An arginine near the end of a helix marks this site on a helix-turn-helix transcriptional regulator from Psychrosphaera. In the starting binder, an antibody Fv, all three light-chain CDRs converge on it.

Target sequence: MMLLINPDHLSKREKEVYSHIIQGRSQKEIADKLYICIRTVKFHCGNIYQKLKVKNKIDLIKQINLMEQSDIKQIRIAESGPKFR

Starting Fv: VH: DVQLQESGPSLVKPSQTLSLTCSVTGDSVSSNIWSWIRKFPGNRLEYMGYVDRSLRTKYNPSLKSRISITRDTSKNQYYLDLNSVTTEDTATYYCANGNLVYWGQGTLVTVSA VL: DIVLTQSPATLSVTPGNSVSLSCRASQSVEDYLHWYQQKSHESPRLLIKYASELVSGIPSRFSGSGSGTDFTLSINSVETEDFGMYFCQQLKSLPLTFGGGTKLEIK

Structure prediction before any mutation:
Amino acid sequence: MMLLINPDHLSKREKEVYSHIIQGRSQKEIADKLYICIRTVKFHCGNIYQKLKVKNKIDLIKQINLMEQSDIKQIRIAESGPKFR
Amino acid sequence: DVQLQESGPSLVKPSQTLSLTCSVTGDSVSSNIWSWIRKFPGNRLEYMGYVDRSLRTKYNPSLKSRISITRDTSKNQYYLDLNSVTTEDTATYYCANGNLVYWGQGTLVTVSA
Amino acid sequence: DIVLTQSPATLSVTPGNSVSLSCRASQSVEDYLHWYQQKSHESPRLLIKYASELVSGIPSRFSGSGSGTDFTLSINSVETEDFGMYFCQQLKSLPLTFGGGTKLEIK
Repeated sequence: MMLLINPDHLSKREKEVYSHIIQGRSQKEIADKLYICIRTVKFHCGNIYQKLKVKNKIDLIKQINLMEQSDIKQIRIAESGPKFR
Repeated sequence: DVQLQESGPSLVKPSQTLSLTCSVTGDSVSSNIWSWIRKFPGNRLEYMGYVDRSLRTKYNPSLKSRISITRDTSKNQYYLDLNSVTTEDTATYYCANGNLVYWGQGTLVTVSA
Repeated sequence: DIVLTQSPATLSVTPGNSVSLSCRASQSVEDYLHWYQQKSHESPRLLIKYASELVSGIPSRFSGSGSGTDFTLSINSVETEDFGMYFCQQLKSLPLTFGGGTKLEIK
């Protein structure tokens, strides 16, 4: 399955919220840090999940972690691939 | 072919933020991992960190509270911000791709009062 | 962090002679080790990838060997354009780290 998370198309405010989500912050922590109410954070999270085609925070983090593992492998593979594995 | 070019100020005062731009040609900035590296006087190289395709970042622990790496796909650029600099941050700064095959030319940044 | 220790720190050589540069890792990096050359006022240039693979366009007098923790860069019949700094770099684990370098200078 090839899911590509591409956050570049998120709005400026959505990118701010997204950056806190991927750092592992709760909606309450995000609301406090951005000086907005938790209802507004929930609204942005919903839009983020819809635009990125993920179900929720858990799904988003899972997909980003899979991409990170693939990126690390590509760095090693892109240099002519592993000789031993 | 991928080409990278650093730009930004050559002189920054202590306590300020050092801000550099890497312009990327030959590849989309959203399609790869992009890194910053610096070389101190005395020829010591330090890997500073990267930003990946999902905008997740990994920073050298020595810098993690002061460093930010971001990107802008509309300009095909990525950026280094290093806060609260001291004279110990004087170095030549390089941008590079994630596997460190393609490097920019480097830009010397001096931190001095 | 994986520490890479390069020796010697400085190596003086008469052109035409051969040299070997050492890089030792604090833990195994398998063959995930690169060698770079950096001349004055230039960016680093990749010479050897994955311990022993010569990069296209690099002269065949350069070679690399080793695996695990002990690595060698060899230059057969050093030429005057070879002097400068040489760095090893590991890509086994993050953060990526560099050795302290060896300065190759013409005797």

All structures here are computer models, and the binding effects are predicted from them, not measured. Binder residues carry H: (heavy) or L: (light) and are numbered sequentially along each chain; target residues have no prefix. Each mutant is made from, and compared with, the incumbent, the best design so far.

## Mutant 1

Q: What is the effect of H:I33A on affinity?

A: Predicted affinity decreases. In CDR-H1, H:Ile33 rests against Asp71 and Ile75. Alanine keeps neither contact, probably because it is too short to reach in this pose.

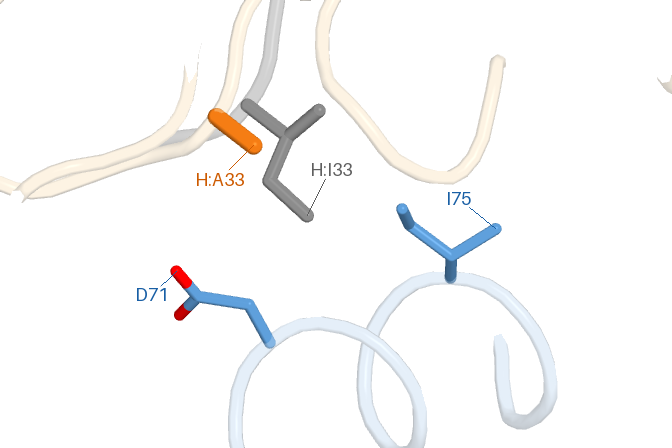
H:I33A near Asp71 and Ile75, with the old side chain gray, the new one orange and target residues blue. Throughout, dashed lines are the polar contacts of just the one model drawn; the text counts only contacts that most of the models share.

## Mutant 2

Q: How does L:S52A alter recognition of the target?

A: Modelled recognition is about the same, and the incumbent stays. Neither side chain at this CDR-L2 position engages the target steadily. Elsewhere, H:Arg56 leaves Ile64 at no evident cost.

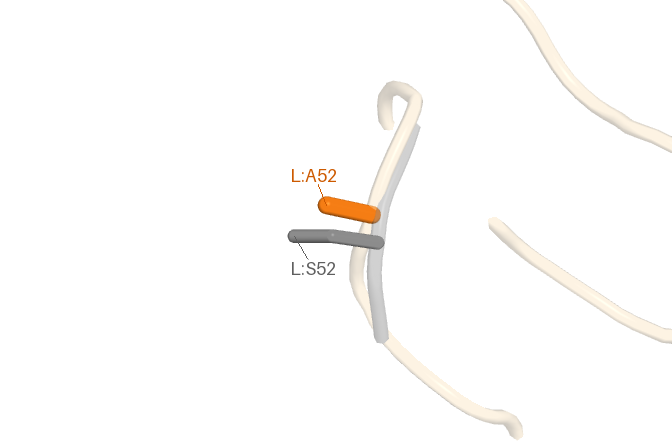
L:S52A, with the old binder overlaid on the new pose and no target residue near enough to draw.

## Mutant 3

Q: Do L:D31Y and L:H34F together cost any binding?

A: Yes, predicted binding falls. In CDR-L1, L:Asp31 only grazes Lys83, L:His34 has no stable partner, and neither new ring finds one. H:Val101 also loses its packing against Glu79, which may contribute.

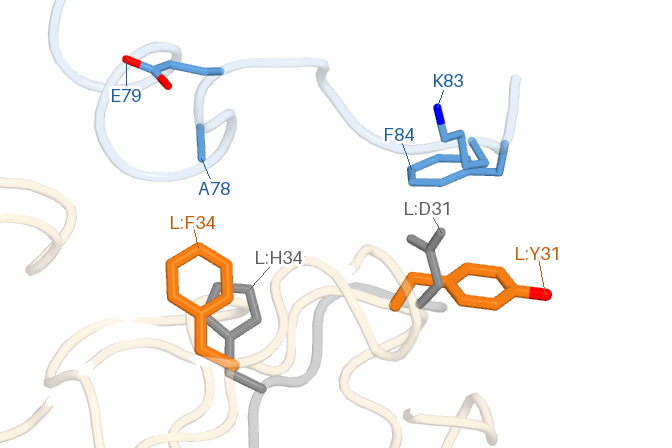
L:D31Y and L:H34F, with Ala78, Glu79, Lys83 and Phe84.

## Mutant 4

Q: What does L:L91S do to affinity?

A: Predicted affinity increases, and this mutant becomes the incumbent. Leucine at this CDR-L3 position lies against Arg76; serine keeps that contact and adds a hydrogen bond to the arginine's backbone. The pose shifts, parting H:Asn99 from Ile75 and H:Val101 from Glu79. A small polar side chain seems to suit the exposed main chain enough to offset those losses.

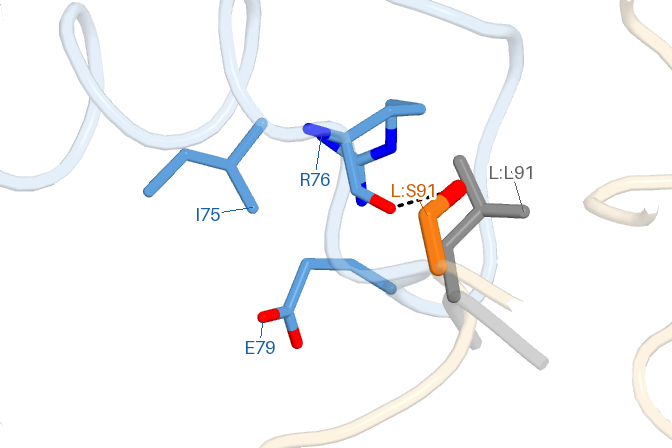
L:L91S beside Ile75, Arg76 and Glu79.

## Mutant 5

Q: How do H:I33A and H:D52F together alter recognition?

A: Modelled recognition improves, and both are carried forward. In CDR-H2, H:Asp52 holds a negative charge near the likewise negative Asp71. Phenylalanine removes that charge and spreads over Glu68, Asp71, Ile72 and Ile75. In the shifted pose, H:Ala33 touches Ile75 but not Asp71, H:Arg53 gains contacts with Asp71, and H:Lys58 loses its salt bridge to Glu68. Since H:I33A alone fares worse, the ring is the likelier source of the gain, though it is not tested separately.

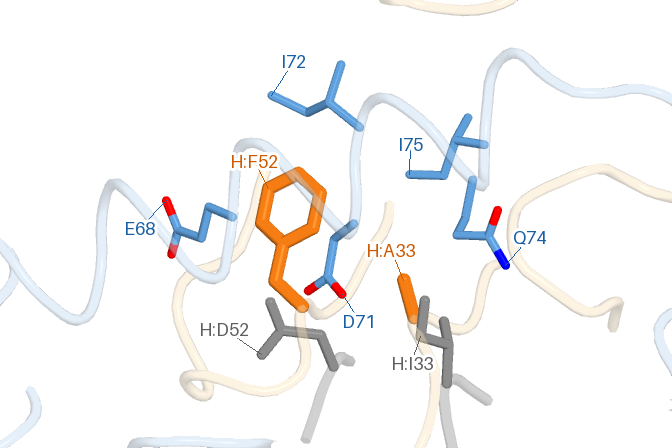
H:I33A and H:D52F, with Glu68, Asp71, Ile72, Gln74 and Ile75.

## Mutant 6

Q: Is there a binding cost to H:Y50D with L:L96M?

A: Yes, computed binding weakens. H:Tyr50 in CDR-H2 and L:Leu96 in CDR-L3 both press against Ile75. Methionine maintains its contact, but aspartate scarcely reaches, and the pose moves. Replacing a ring with a charge beside a hydrophobic residue is a plausible cause, although either substitution could contribute.

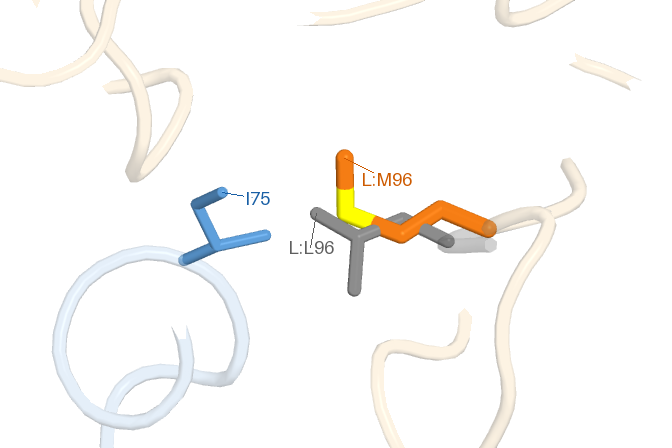
L:L96M next to Ile75.

## Mutant 7

Q: What is the effect of H:S54D plus H:L55F on affinity?

A: Predicted affinity decreases sharply. In CDR-H2, H:Ser54 sits against Ile64 and hydrogen-bonds to Glu68 and, through its backbone, to Tyr18. H:Leu55 covers Pro7 and Tyr18. The mutant cannot be placed reliably, so its contacts are unknown; crowding and repulsion from Glu68 are only possibilities.

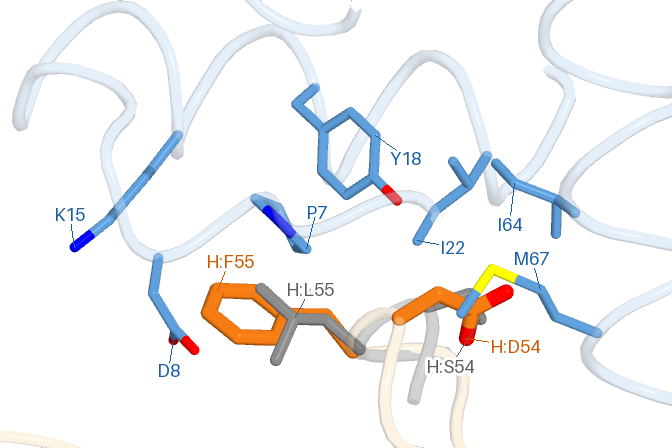
H:S54D and H:L55F, with target residues including Pro7, Tyr18, Ile64 and Met67.

## Mutant 8

Q: How does H:S54F alter recognition?

A: Modelled recognition worsens greatly. Phenylalanine retains the backbone bond to Tyr18 and contacts Ile64, Met67 and Glu68, but gives up serine's hydrogen bond to Glu68. The pose shifts, breaking hydrogen bonds from H:Arg53 to Asp71 and H:Arg56 to Ile22. The ring appears too bulky to let its neighbours settle.

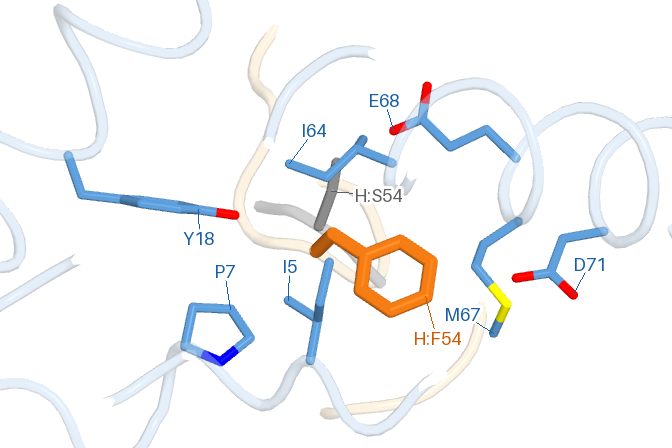
H:S54F among target residues including Tyr18, Ile64, Met67 and Glu68.

## Mutant 9

Q: Does L:Y50N cost any binding?

A: No, predicted binding roughly holds, and the incumbent stays. In CDR-L2, L:Tyr50 lies on Ile77 and Ala78 and hydrogen-bonds to the Ala78 backbone. Asparagine touches Ile77 and bonds to its backbone instead. Other contacts come and go, and the ring itself seems dispensable.

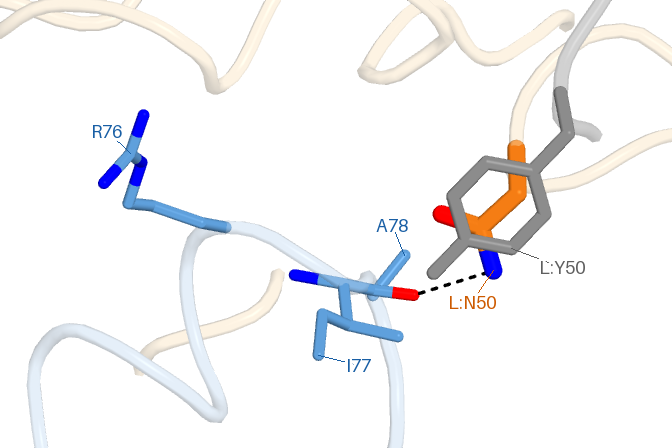
L:Y50N beside Arg76, Ile77 and Ala78.

## Mutant 10

Q: What do L:Y32G and L:Y50F together do to affinity?

A: Predicted affinity decreases. Glycine removes the CDR-L1 ring that leans on Arg76. L:Phe50 still meets Ile77 but loses both packing and hydrogen bonding with Ala78. Aromatic rings pair well with arginine, so losing L:Tyr32 may matter, but the two effects are not separated.

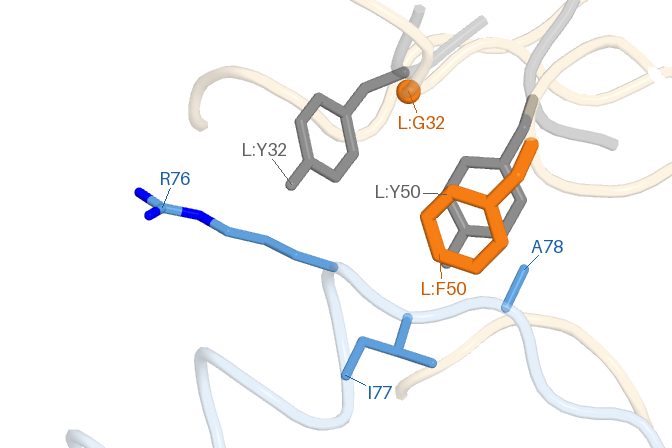
L:Y32G and L:Y50F, with Arg76, Ile77 and Ala78.

## Mutant 11

Q: How does L:D31K change recognition?

A: Modelled recognition worsens. Neither residue at this CDR-L1 position makes a lasting target contact. H:Ala33 slips off Ile75, but the contacts do not clearly explain the cost of this charge reversal.

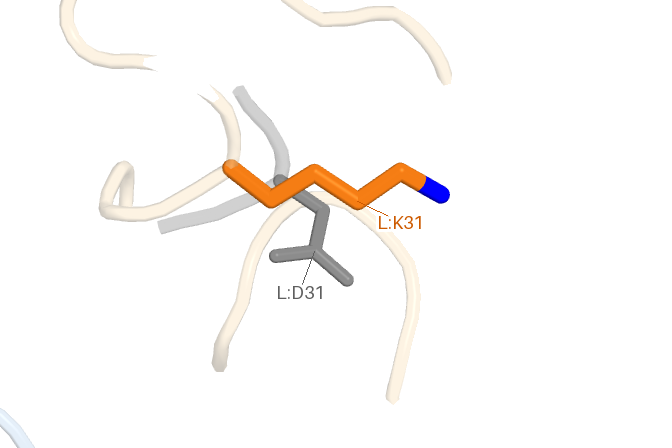
L:D31K, with no target residue close enough to show.

## Mutant 12

Q: Does H:N99G cost anything in binding?

A: No, it gains predicted binding and becomes the incumbent. In CDR-H3, H:Asn99 touches Ile75 and hydrogen-bonds to the Ile77 backbone; glycine instead bonds to Gln74 through its own backbone. H:Asn32 gains hydrogen bonds to Gln74 and the Ser80 backbone, while those from H:Arg56 to Asn65 and L:Tyr50 to Ala78 disappear. Glycine's size and flexibility may let the loops close around Gln74.

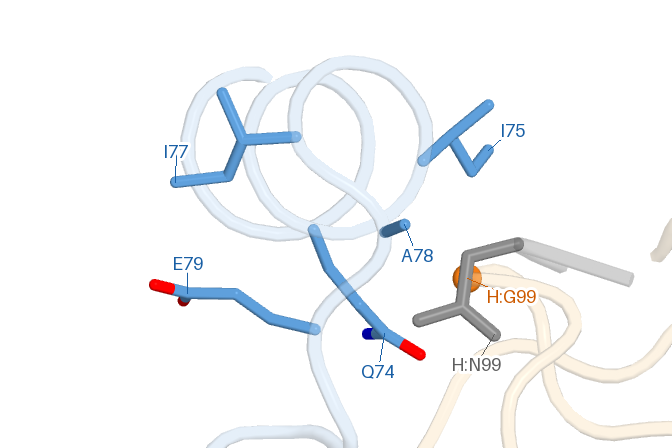
H:N99G with Gln74, Ile75, Ile77, Ala78 and Glu79.

## Mutant 13

Q: What is the effect of H:Y50R plus L:L96F on affinity?

A: Predicted affinity decreases steeply. Both original residues contact Ile75, and neither replacement does: arginine merely brushes Asp71 and Ile72, and phenylalanine has no steady partner. The pose shifts, and H:Asn97 loses its hydrogen bond to Gln74. As in mutant 6, uncovering Ile75 is a likely penalty.

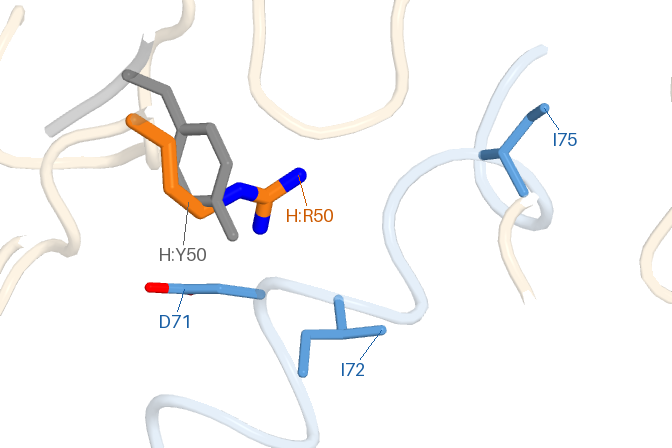
H:Y50R near Asp71, Ile72 and Ile75.

## Mutant 14

Q: How does H:S54N alter recognition?

A: Modelled recognition worsens. Asparagine preserves the hydrogen bonds to Tyr18 and Glu68, and trades packing on Glu68 for packing on Ile64 and a bond to its backbone. These contacts alone do not explain the decline, though every replacement tried here is larger than serine, suggesting limited room.

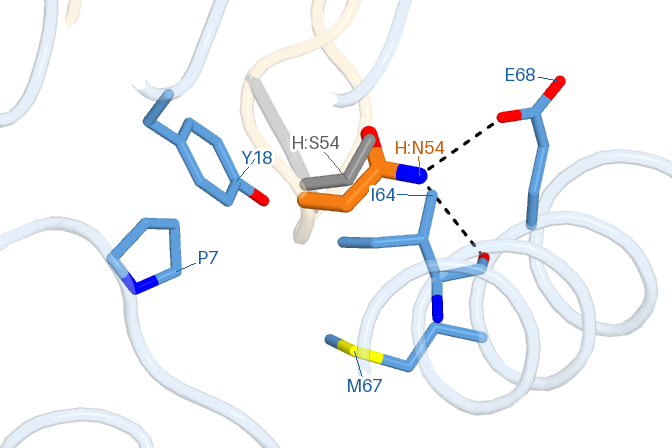
H:S54N with Pro7, Tyr18, Ile64, Met67 and Glu68.

## Mutant 15

Q: Is there a binding cost to L:S91K?

A: Yes, predicted binding drops. Like serine, lysine contacts and hydrogen-bonds to Arg76, now through its own backbone, and it adds a bond to the Ile75 backbone. However, H:Asn32 loses its bonds to Gln74 and Ser80, and H:Arg53 its bond to Met67. With leucine also trailing serine, small size seems to matter here.

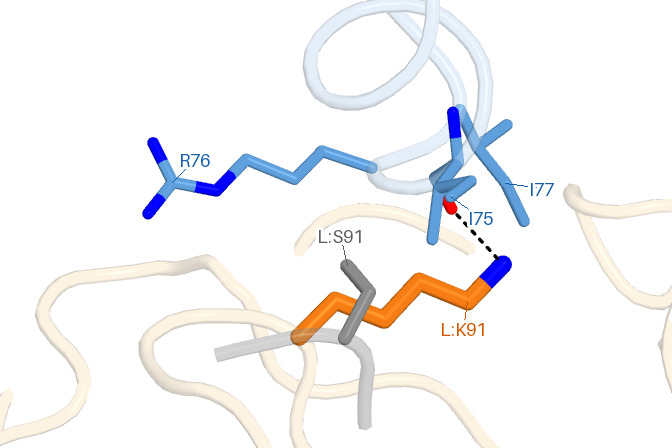
L:S91K beside Ile75, Arg76 and Ile77.

## What this target wants

The best design is mutant 12, which carries H:I33A, H:D52F, H:N99G and L:L91S. It is predicted to bind far better than the start, and its interface is modelled with confidence.

Final Fv: VH: DVQLQESGPSLVKPSQTLSLTCSVTGDSVSSNAWSWIRKFPGNRLEYMGYVFRSLRTKYNPSLKSRISITRDTSKNQYYLDLNSVTTEDTATYYCANGGLVYWGQGTLVTVSA VL: DIVLTQSPATLSVTPGNSVSLSCRASQSVEDYLHWYQQKSHESPRLLIKYASELVSGIPSRFSGSGSGTDFTLSINSVETEDFGMYFCQQSKSLPLTFGGGTKLEIK

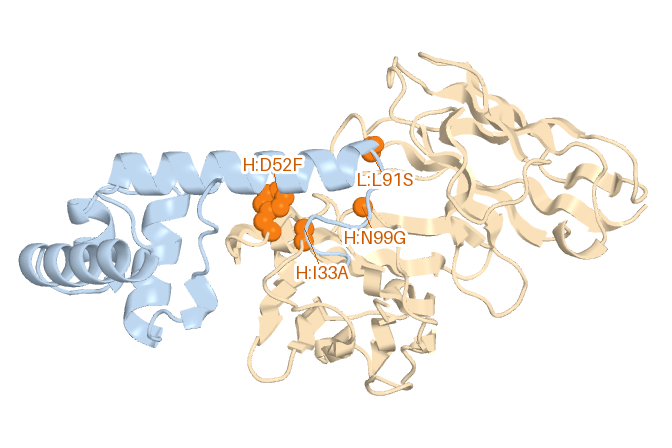
The final complex, with the target pale blue, the binder pale orange and the substituted side chains as orange spheres.

The predictions favor hydrophobic cover for the helix from Glu68 to Ile75: H:Phe52 across Glu68, Asp71 and Ile72, with H:Tyr50 and L:Leu96 on Ile75. Arginines meet the target's acids, H:Arg53 pairing with Asp71, H:Arg56 with Glu68 and H:Arg71 with Asp8, although no substitution tests these pairs. Arg76 appears to prefer the ring of L:Tyr32 beside it, whereas L:Tyr50 can give way to asparagine.

They also favor small residues where hydrogen bonds form at close range: H:Ser54 at Tyr18 and Glu68, H:Gly99 at Gln74, and L:Ser91 at the Arg76 backbone. They disfavor larger side chains at those positions, lysine in place of L:Asp31, and pairs of substitutions that put a charge in place of H:Tyr50. Extra local contacts do not ensure better predicted binding, especially when hydrogen bonds are lost elsewhere.